Scientist: The target is flavin reductase from Actinoplanes: MDSATSAGAHRAVRPSWDCEDCAEPWPCPERKARLLSERPFDRLALLLFLSGFLTEAIDDFARHGVGTVPDLYNRFLGWALRVTSDS

The starting antibody Fv, numbered sequentially along each chain, is: VH: EVQLQQSGVELVRAGSSVKMSCKASGYNVTLYPMNWVKQRPGQGLEWIGYNNPLIDVTTYNEKFKGKTTLTVDKSSNTAYMQLRSLTSEDSAVYFCARMAVSGYIYYFDYWGQGTTLTVSS VL: DIQMTQIPSSLSASLGDRVSISCRASQDISGYLNWYQQKPDGTIKLLIYFADSLESGVPSRFSGSGSGTDYSLTISNLEQEDIATYFCQQSYSLPWTFGGGTKLEIK

Predicted structure:
Amino acid sequence: MDSATSAGAHRAVRPSWDCEDCAEPWPCPERKARLLSERPFDRLALLLFLSGFLTEAIDDFARHGVGTVPDLYNRFLGWALRVTSDS
Amino acid sequence: EVQLQQSGVELVRAGSSVKMSCKASGYNVTLYPMNWVKQRPGQGLEWIGYNNPLIDVTTYNEKFKGKTTLTVDKSSNTAYMQLRSLTSEDSAVYFCARMAVSGYIYYFDYWGQGTTLTVSS
Amino acid sequence: DIQMTQIPSSLSASLGDRVSISCRASQDISGYLNWYQQKPDGTIKLLIYFADSLESGVPSRFSGSGSGTDYSLTISNLEQEDIATYFCQQSYSLPWTFGGGTKLEIK
């Protein structure tokens, strides 16, 4: 009913990197959709944005002894590289 | 802890090429974009471009496109800049600088000491 | 390209003084403005990022302010080690560009 209360910022909670609003691994589906919707669309800016957070996540997981989270590269960047490939 | 150690002074003839290095220590060079900046006396600082190894992207200031090639060697943790077809206008101090990225906020948090290039005719 | 105009190009001040350096962009850069210090030996370090965020390890006598097209770096309580050239840099749009620099000397 009240969609405004479900529209949260979808930010990552550190150091787990879960989405604060939906608890999915960040970037969550809603965050991905918003990033892909930004206009004008700038693939380089998007990839740079995600690469910065990947670096922070790598450091957070190493620092907090969470263990190696498999395939952080695919989680943060791989989806964007596939979805935005030159097609 | 984080340090960027650049190669030494270069003295080269006009028309030739030069390749200078920027060795990173204290972090993995692939995790941050490496930028290059030119400083001529009295001309301030000019951004040349960056290489972001994480996304395999190289971005150049249009002014330097065709003049420069930016690369990174992951195994030696070293970034390189090659300048070609050298002229006296290329005589300058060149800096490498690591770029921190936090969302859309970009800044150069660590800098190399600079490499002085002198191009003789 | 976004031109960055830095004023003054040089200034001379006394120990303990408070000085401000102005940086103006040719268009709105929405706070995407960084400040760097270049010491006389040529080494460069970051002071301020995103207009007013102080980098770790930088003394609190340095502060940044501004918005839109107009930004400033303020140095309070000048110390001998503050002898340097200061540069602003916009990171709003490519190519990133720098101000012409402000050379600070202490009498």

Colleague: All the structures and binding effects we discuss are computed predictions, not measurements.

Scientist: The first step is VH V101→E/Y104→K, in CDR-H3. V101 rests on target L48 and G52, while Y104 hydrogen-bonds to target E38 and lies against A45 and F49. Is the target bound more firmly?

Colleague: No, far less firmly in the prediction, and no reliable pose emerges. Lysine could in principle pair with E38, but the replacements probably put charges against a largely nonpolar helix face.

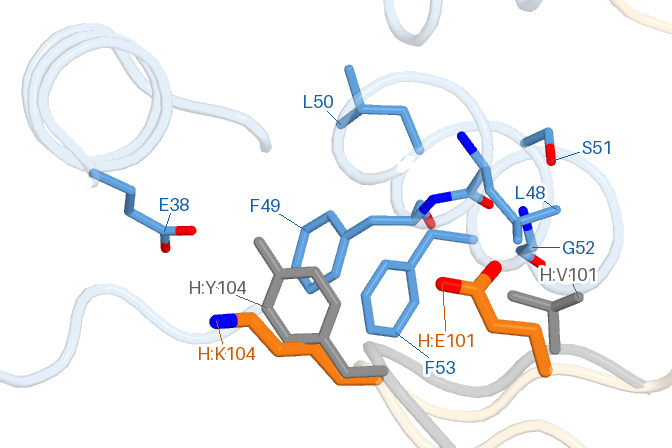
VH V101→E/Y104→K overlaid on the parent pose near target E38, L48, F49 and G52, with old side chains gray, new ones orange and target residues blue. Dashes in these pictures mark polar contacts in a single prediction; a bond that most other predictions lack is treated as absent in the text.

Scientist: VH L31, in CDR-H1, hydrogen-bonds to target T55 through its backbone. What consequence does L31→Y have?

Colleague: Predicted binding becomes much weaker, with no dependable placement. Tyrosine has the same backbone groups, so the old contact doesn't explain this, though the larger ring may fit poorly.

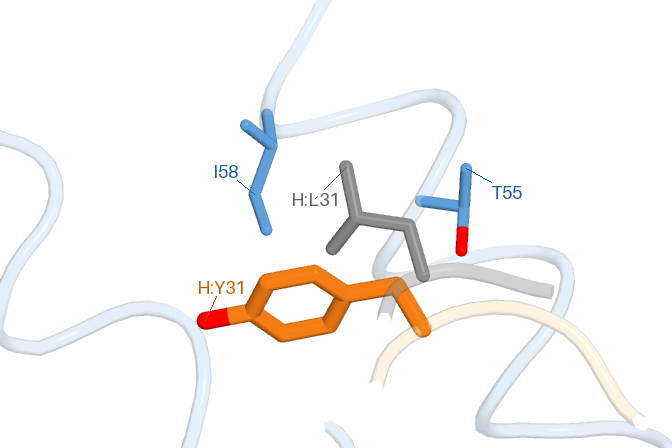
VH L31→Y with target T55 and I58.

Scientist: VH S102 just grazes target E56, and VL S91 has no stable target contact. Does VH S102→R/VL S91→T reduce the hold?

Colleague: No, the modelled hold becomes firmer, and this becomes the parent sequence. R102 still only grazes E56, and T91 makes no lasting contact. Attraction between arginine and glutamate may help, but no salt bridge appears, and neither replacement can be credited alone.

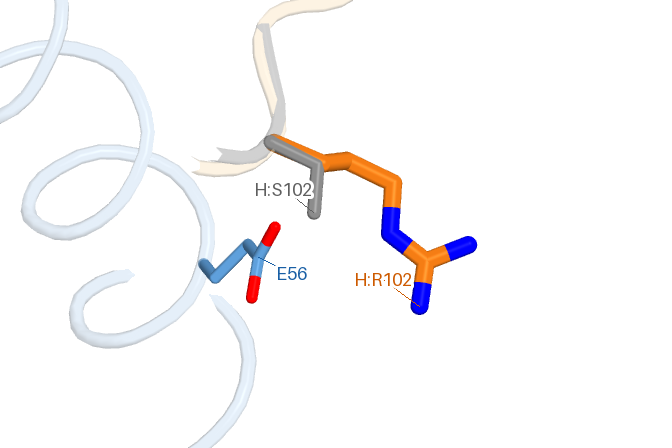
VH S102→R with target E56.

Scientist: Next is VH L54→T/V101→Y/G103→L. L54, in CDR-H2, sits against target S51 and L54, with a backbone hydrogen bond to Y73. V101 covers target L48 and G52, and G103 brushes F49 and F53. Does the grip weaken or strengthen?

Colleague: It is predicted to weaken greatly, leaving no trustworthy pose. Threonine offers less nonpolar surface than leucine, and the larger CDR-H3 residues may crowd the helix. Any of these could be responsible.

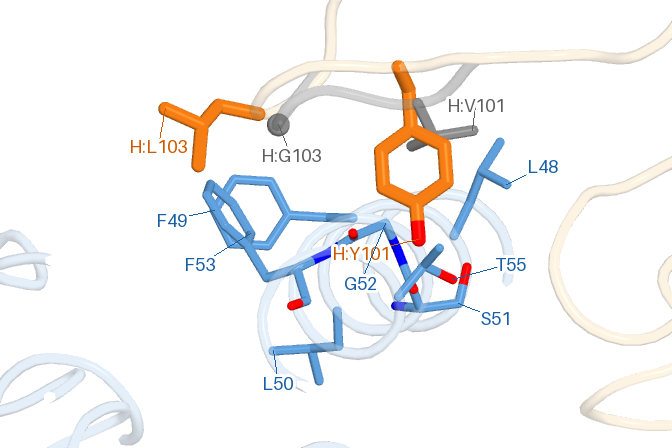
VH V101→Y/G103→L overlaid on the parent pose near target L48, F49, G52 and F53.

Scientist: VH Y104 contacts target E38, A45 and F49, and VH Y106 leans on L48. Would Y104→A/Y106→S be preferred over the parent sequence?

Colleague: No, the parent sequence is expected to bind far better, and the variant can't be placed with confidence. Such short side chains presumably cannot cover the same nonpolar surface, and alanine cannot hydrogen-bond to E38 as tyrosine does.

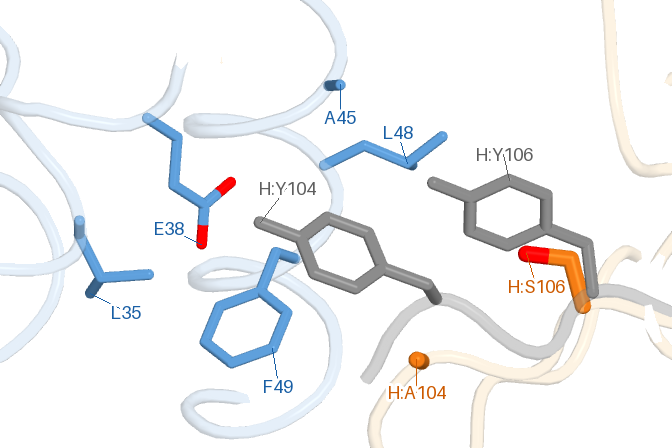
VH Y104→A/Y106→S overlaid on the parent pose near target E38, A45, L48 and F49.

Scientist: VH Y32 lies against target T55, VH T59 against L44, and VH Y106 against L48. What does Y32→I/T59→Y/Y106→H do to affinity?

Colleague: It lowers predicted affinity sharply, and the pose is uncertain. Side chains change shape in all three heavy-chain loops at once, which may spoil the fit, but the cause can't be singled out.

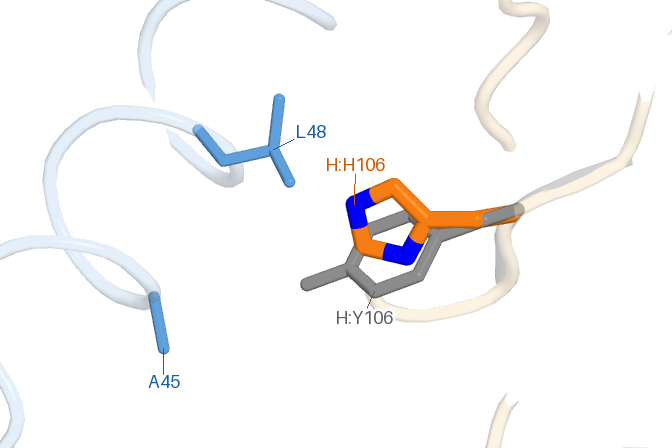
VH Y106→H overlaid on the parent pose near target A45 and L48.

Scientist: In CDR-H2, VH Y50 skims target L44 and L48, N52 hydrogen-bonds to S51, and I55 nestles against L47 and L77. Does Y50→F/N52→R/I55→N bind more firmly?

Colleague: No, much less firmly by prediction, with no convincing arrangement. Arginine may be too long for the space by S51, and asparagine puts a polar amide where isoleucine meets leucines. The separate effects are unknown.

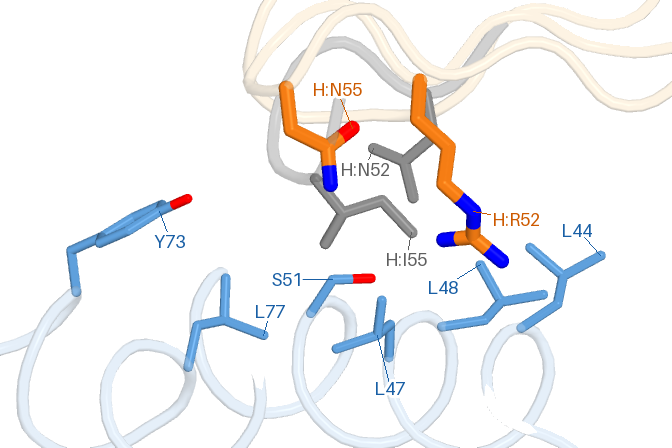
VH N52→R/I55→N overlaid on the parent pose near target L47, S51 and L77.

Scientist: VH R102 lightly touches target E56, G103 brushes F49 and F53, and Y104 engages E38, A45 and F49. What follows from R102→K/G103→Y/Y104→I?

Colleague: Computed binding becomes far weaker, and no reliable complex forms. Lysine keeps the charge, so I suspect the others more: tyrosine needs much more room than glycine, and isoleucine has no polar group for E38.

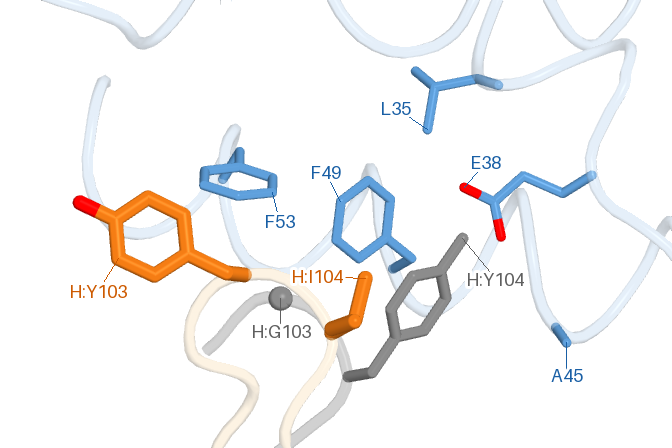
VH G103→Y/Y104→I with target E38, A45, F49 and F53.

Scientist: Does VH Y50→F/I55→E/V101→A reduce the hold? Y50 skims target L44 and L48, I55 meets L47 and L77, and V101 meets L48 and G52.

Colleague: Yes, the predicted hold is greatly reduced, and the placement is unresolved. Glutamate among leucines is probably costly, and alanine would cover less of L48. Y50→F again comes with other replacements, so its effect stays unclear.

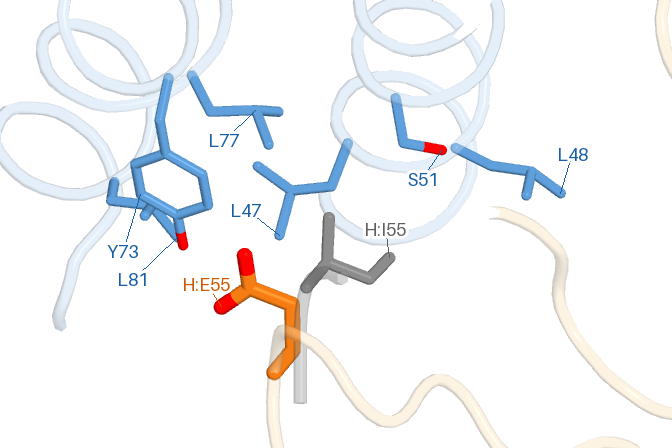
VH I55→E overlaid on the parent pose near target L47, L77 and L81.

Scientist: VH N52 hydrogen-bonds to target S51. Does N52→H alone weaken or strengthen the grip?

Colleague: It strengthens the modelled grip, giving a new parent sequence. Histidine keeps the bond to S51. VH L54 gains contact with target L77, while VH M99 loses contact with L48. The compact ring may settle CDR-H2 more snugly while still offering a polar partner to the serine.

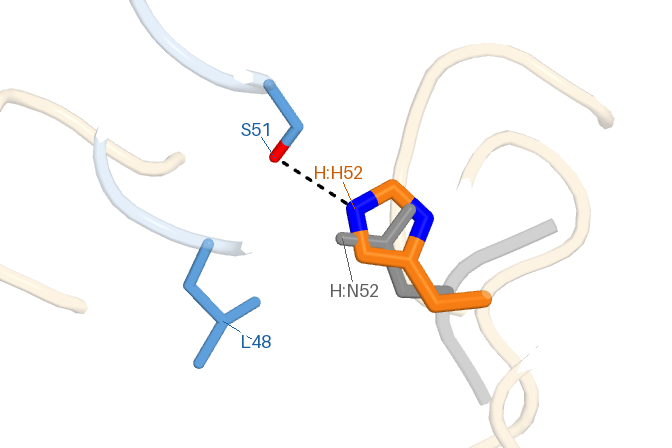
VH N52→H with target L48 and S51.

Scientist: VH Y106 rests on target L48. Would Y106→W be preferred?

Colleague: No, the parent sequence is predicted to bind better. Tryptophan still lies on L48 and VH M99 regains contact there, but VH L54 loses its backbone bond to target Y73. The larger ring may shift the fit unfavorably.

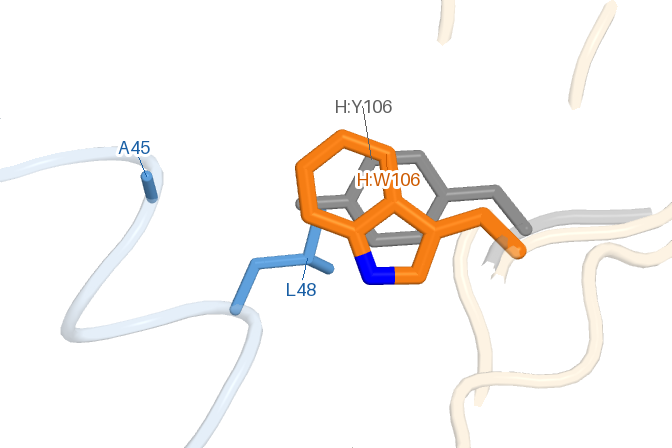
VH Y106→W with target A45 and L48.

Scientist: VH Y104 bonds to target E38 and covers A45 and F49, whereas VL G31 and W96 have no stable target contact. What does VH Y104→R/VL G31→K/W96→Y do to affinity?

Colleague: Nothing meaningful; predicted affinity holds steady, and the parent sequence stays. R104 forms a salt bridge with E38 but gives up the packing on A45 and F49, and VH L54 loses its bond to target Y73. The new VL residues make no lasting contact. The charge pair may offset the lost packing, though the VL replacements could also contribute.

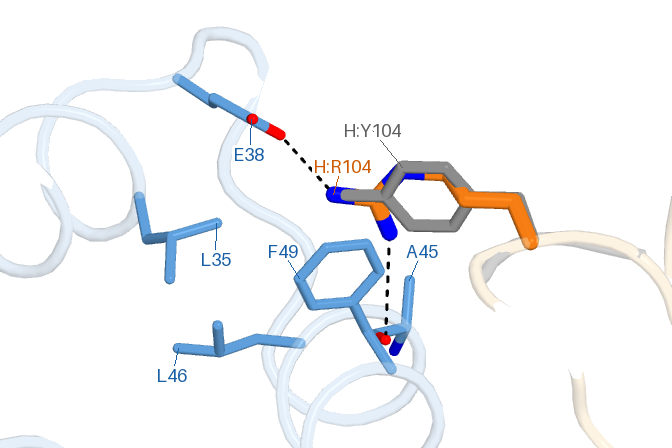
VH Y104→R with target E38, A45 and F49.

Scientist: Back at VH Y106, on target L48, does Y106→H by itself leave the target bound more firmly?

Colleague: No, less firmly in the model. Histidine still touches L48 and VH M99 regains that contact, but VH Y104 slips off target A45. Since a larger and a smaller ring both fare worse, tyrosine's size and shape seem to suit this spot.

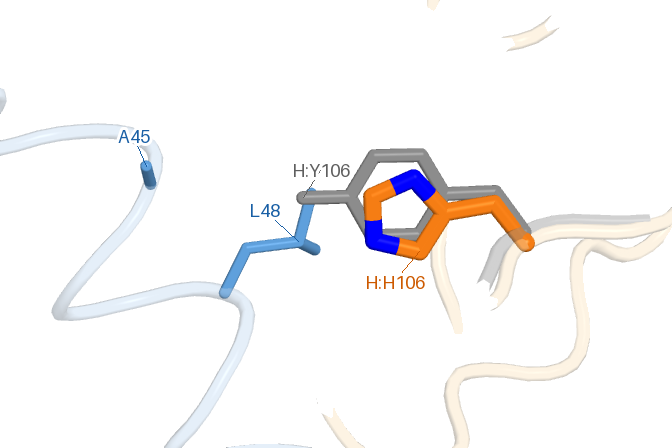
VH Y106→H with target A45 and L48.

Scientist: VH G103 only brushes target F49 and F53. What consequence does G103→V have?

Colleague: Predicted binding becomes much weaker. Valine does pack against both phenylalanines, while VH L54 loses its bond to target Y73. The added contact evidently doesn't compensate; the loop may need glycine's small size or backbone freedom. That would also fit the variants with leucine or tyrosine here.

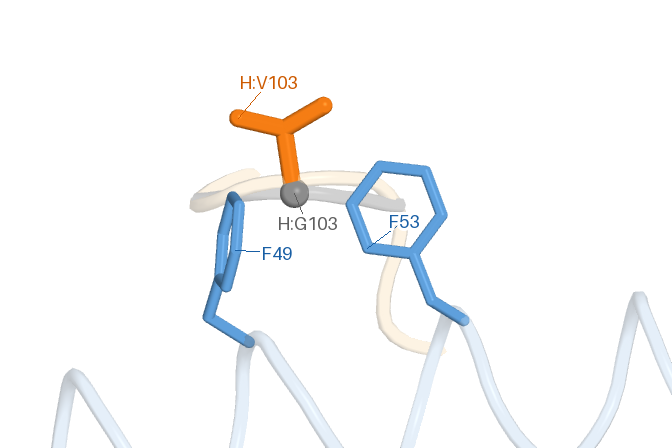
VH G103→V with target F49 and F53.

Scientist: VH L54 lies against target S51, L54, Y73 and L77, with its backbone bonded to Y73, and G103 sits by F49 and F53. Does VH L54→W/G103→V reduce the hold?

Colleague: Yes, the computed hold falls greatly, with no credible pose. G103→V is already very costly alone, so all we learn is that tryptophan doesn't rescue it.

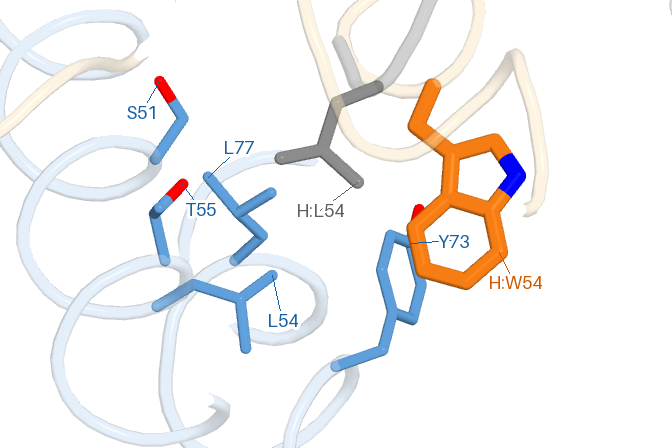
VH L54→W with target S51, L54, Y73 and L77.

Scientist: VH D56 in CDR-H2, VL D52 in CDR-L2 and VL W96 in CDR-L3 all lack stable target contacts. Does VH D56→G/VL D52→S/W96→Y weaken or strengthen the grip?

Colleague: It strengthens the predicted grip, and these replacements are kept. None of the new residues steadily touches the target, and VH L54 loses its backbone bond to Y73, so contacts don't explain the gain. Removing negative charge or changing loop flexibility might.

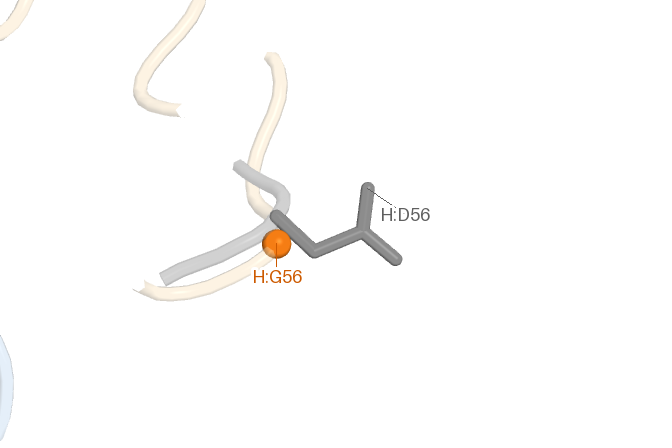
VH D56→G, with no target residue close enough to be drawn.

Scientist: Which design is best overall?

Colleague: This latest one, carrying VH N52→H/D56→G/S102→R and VL D52→S/S91→T/W96→Y. It is predicted to bind far better than the start, with moderate confidence in its interface.

Its sequence is: VH: EVQLQQSGVELVRAGSSVKMSCKASGYNVTLYPMNWVKQRPGQGLEWIGYNHPLIGVTTYNEKFKGKTTLTVDKSSNTAYMQLRSLTSEDSAVYFCARMAVRGYIYYFDYWGQGTTLTVSS VL: DIQMTQIPSSLSASLGDRVSISCRASQDISGYLNWYQQKPDGTIKLLIYFASSLESGVPSRFSGSGSGTDYSLTISNLEQEDIATYFCQQTYSLPYTFGGGTKLEIK

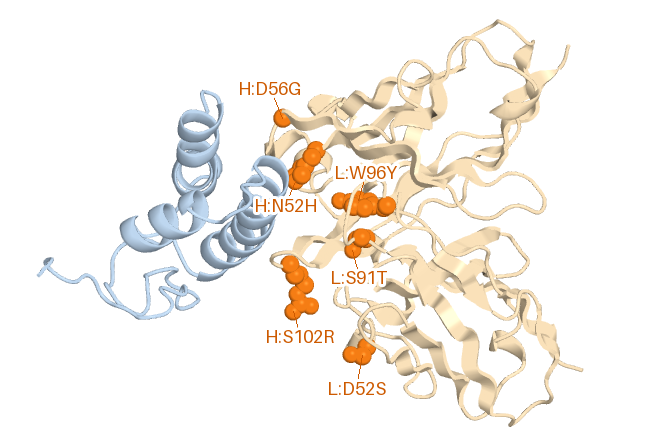
The whole final complex, with the target pale blue, the binder pale orange and side chains that differ from the start as orange spheres.

Scientist: What does this target want from a binder?

Colleague: The predictions favor a close nonpolar fit to its leucine-rich helices, carried by CDR-H2 and CDR-H3. Aliphatic side chains supply much of it: VH L54 against target S51, L54, Y73 and L77, VH I55 against L47 and L77, VH V57 against L44, and VH V101 against L48 and G52. Tyrosine is favored at VH 106, on target L48.

For polar contacts, they favor histidine at VH 52 for target S51, and tyrosine at VH 104 to reach E38 while covering A45 and F49. Arginine appears tolerated at 104, at least alongside VL replacements. The backbone bond to target Y73 seems dispensable.

They disfavor enlarging VH G103, tyrosine at VH 31, and tryptophan or histidine at VH 106. Polar or charged residues at VH 55 and 101, and tiny ones at 104 and 106, also look unfavorable, though that evidence comes only from combined replacements.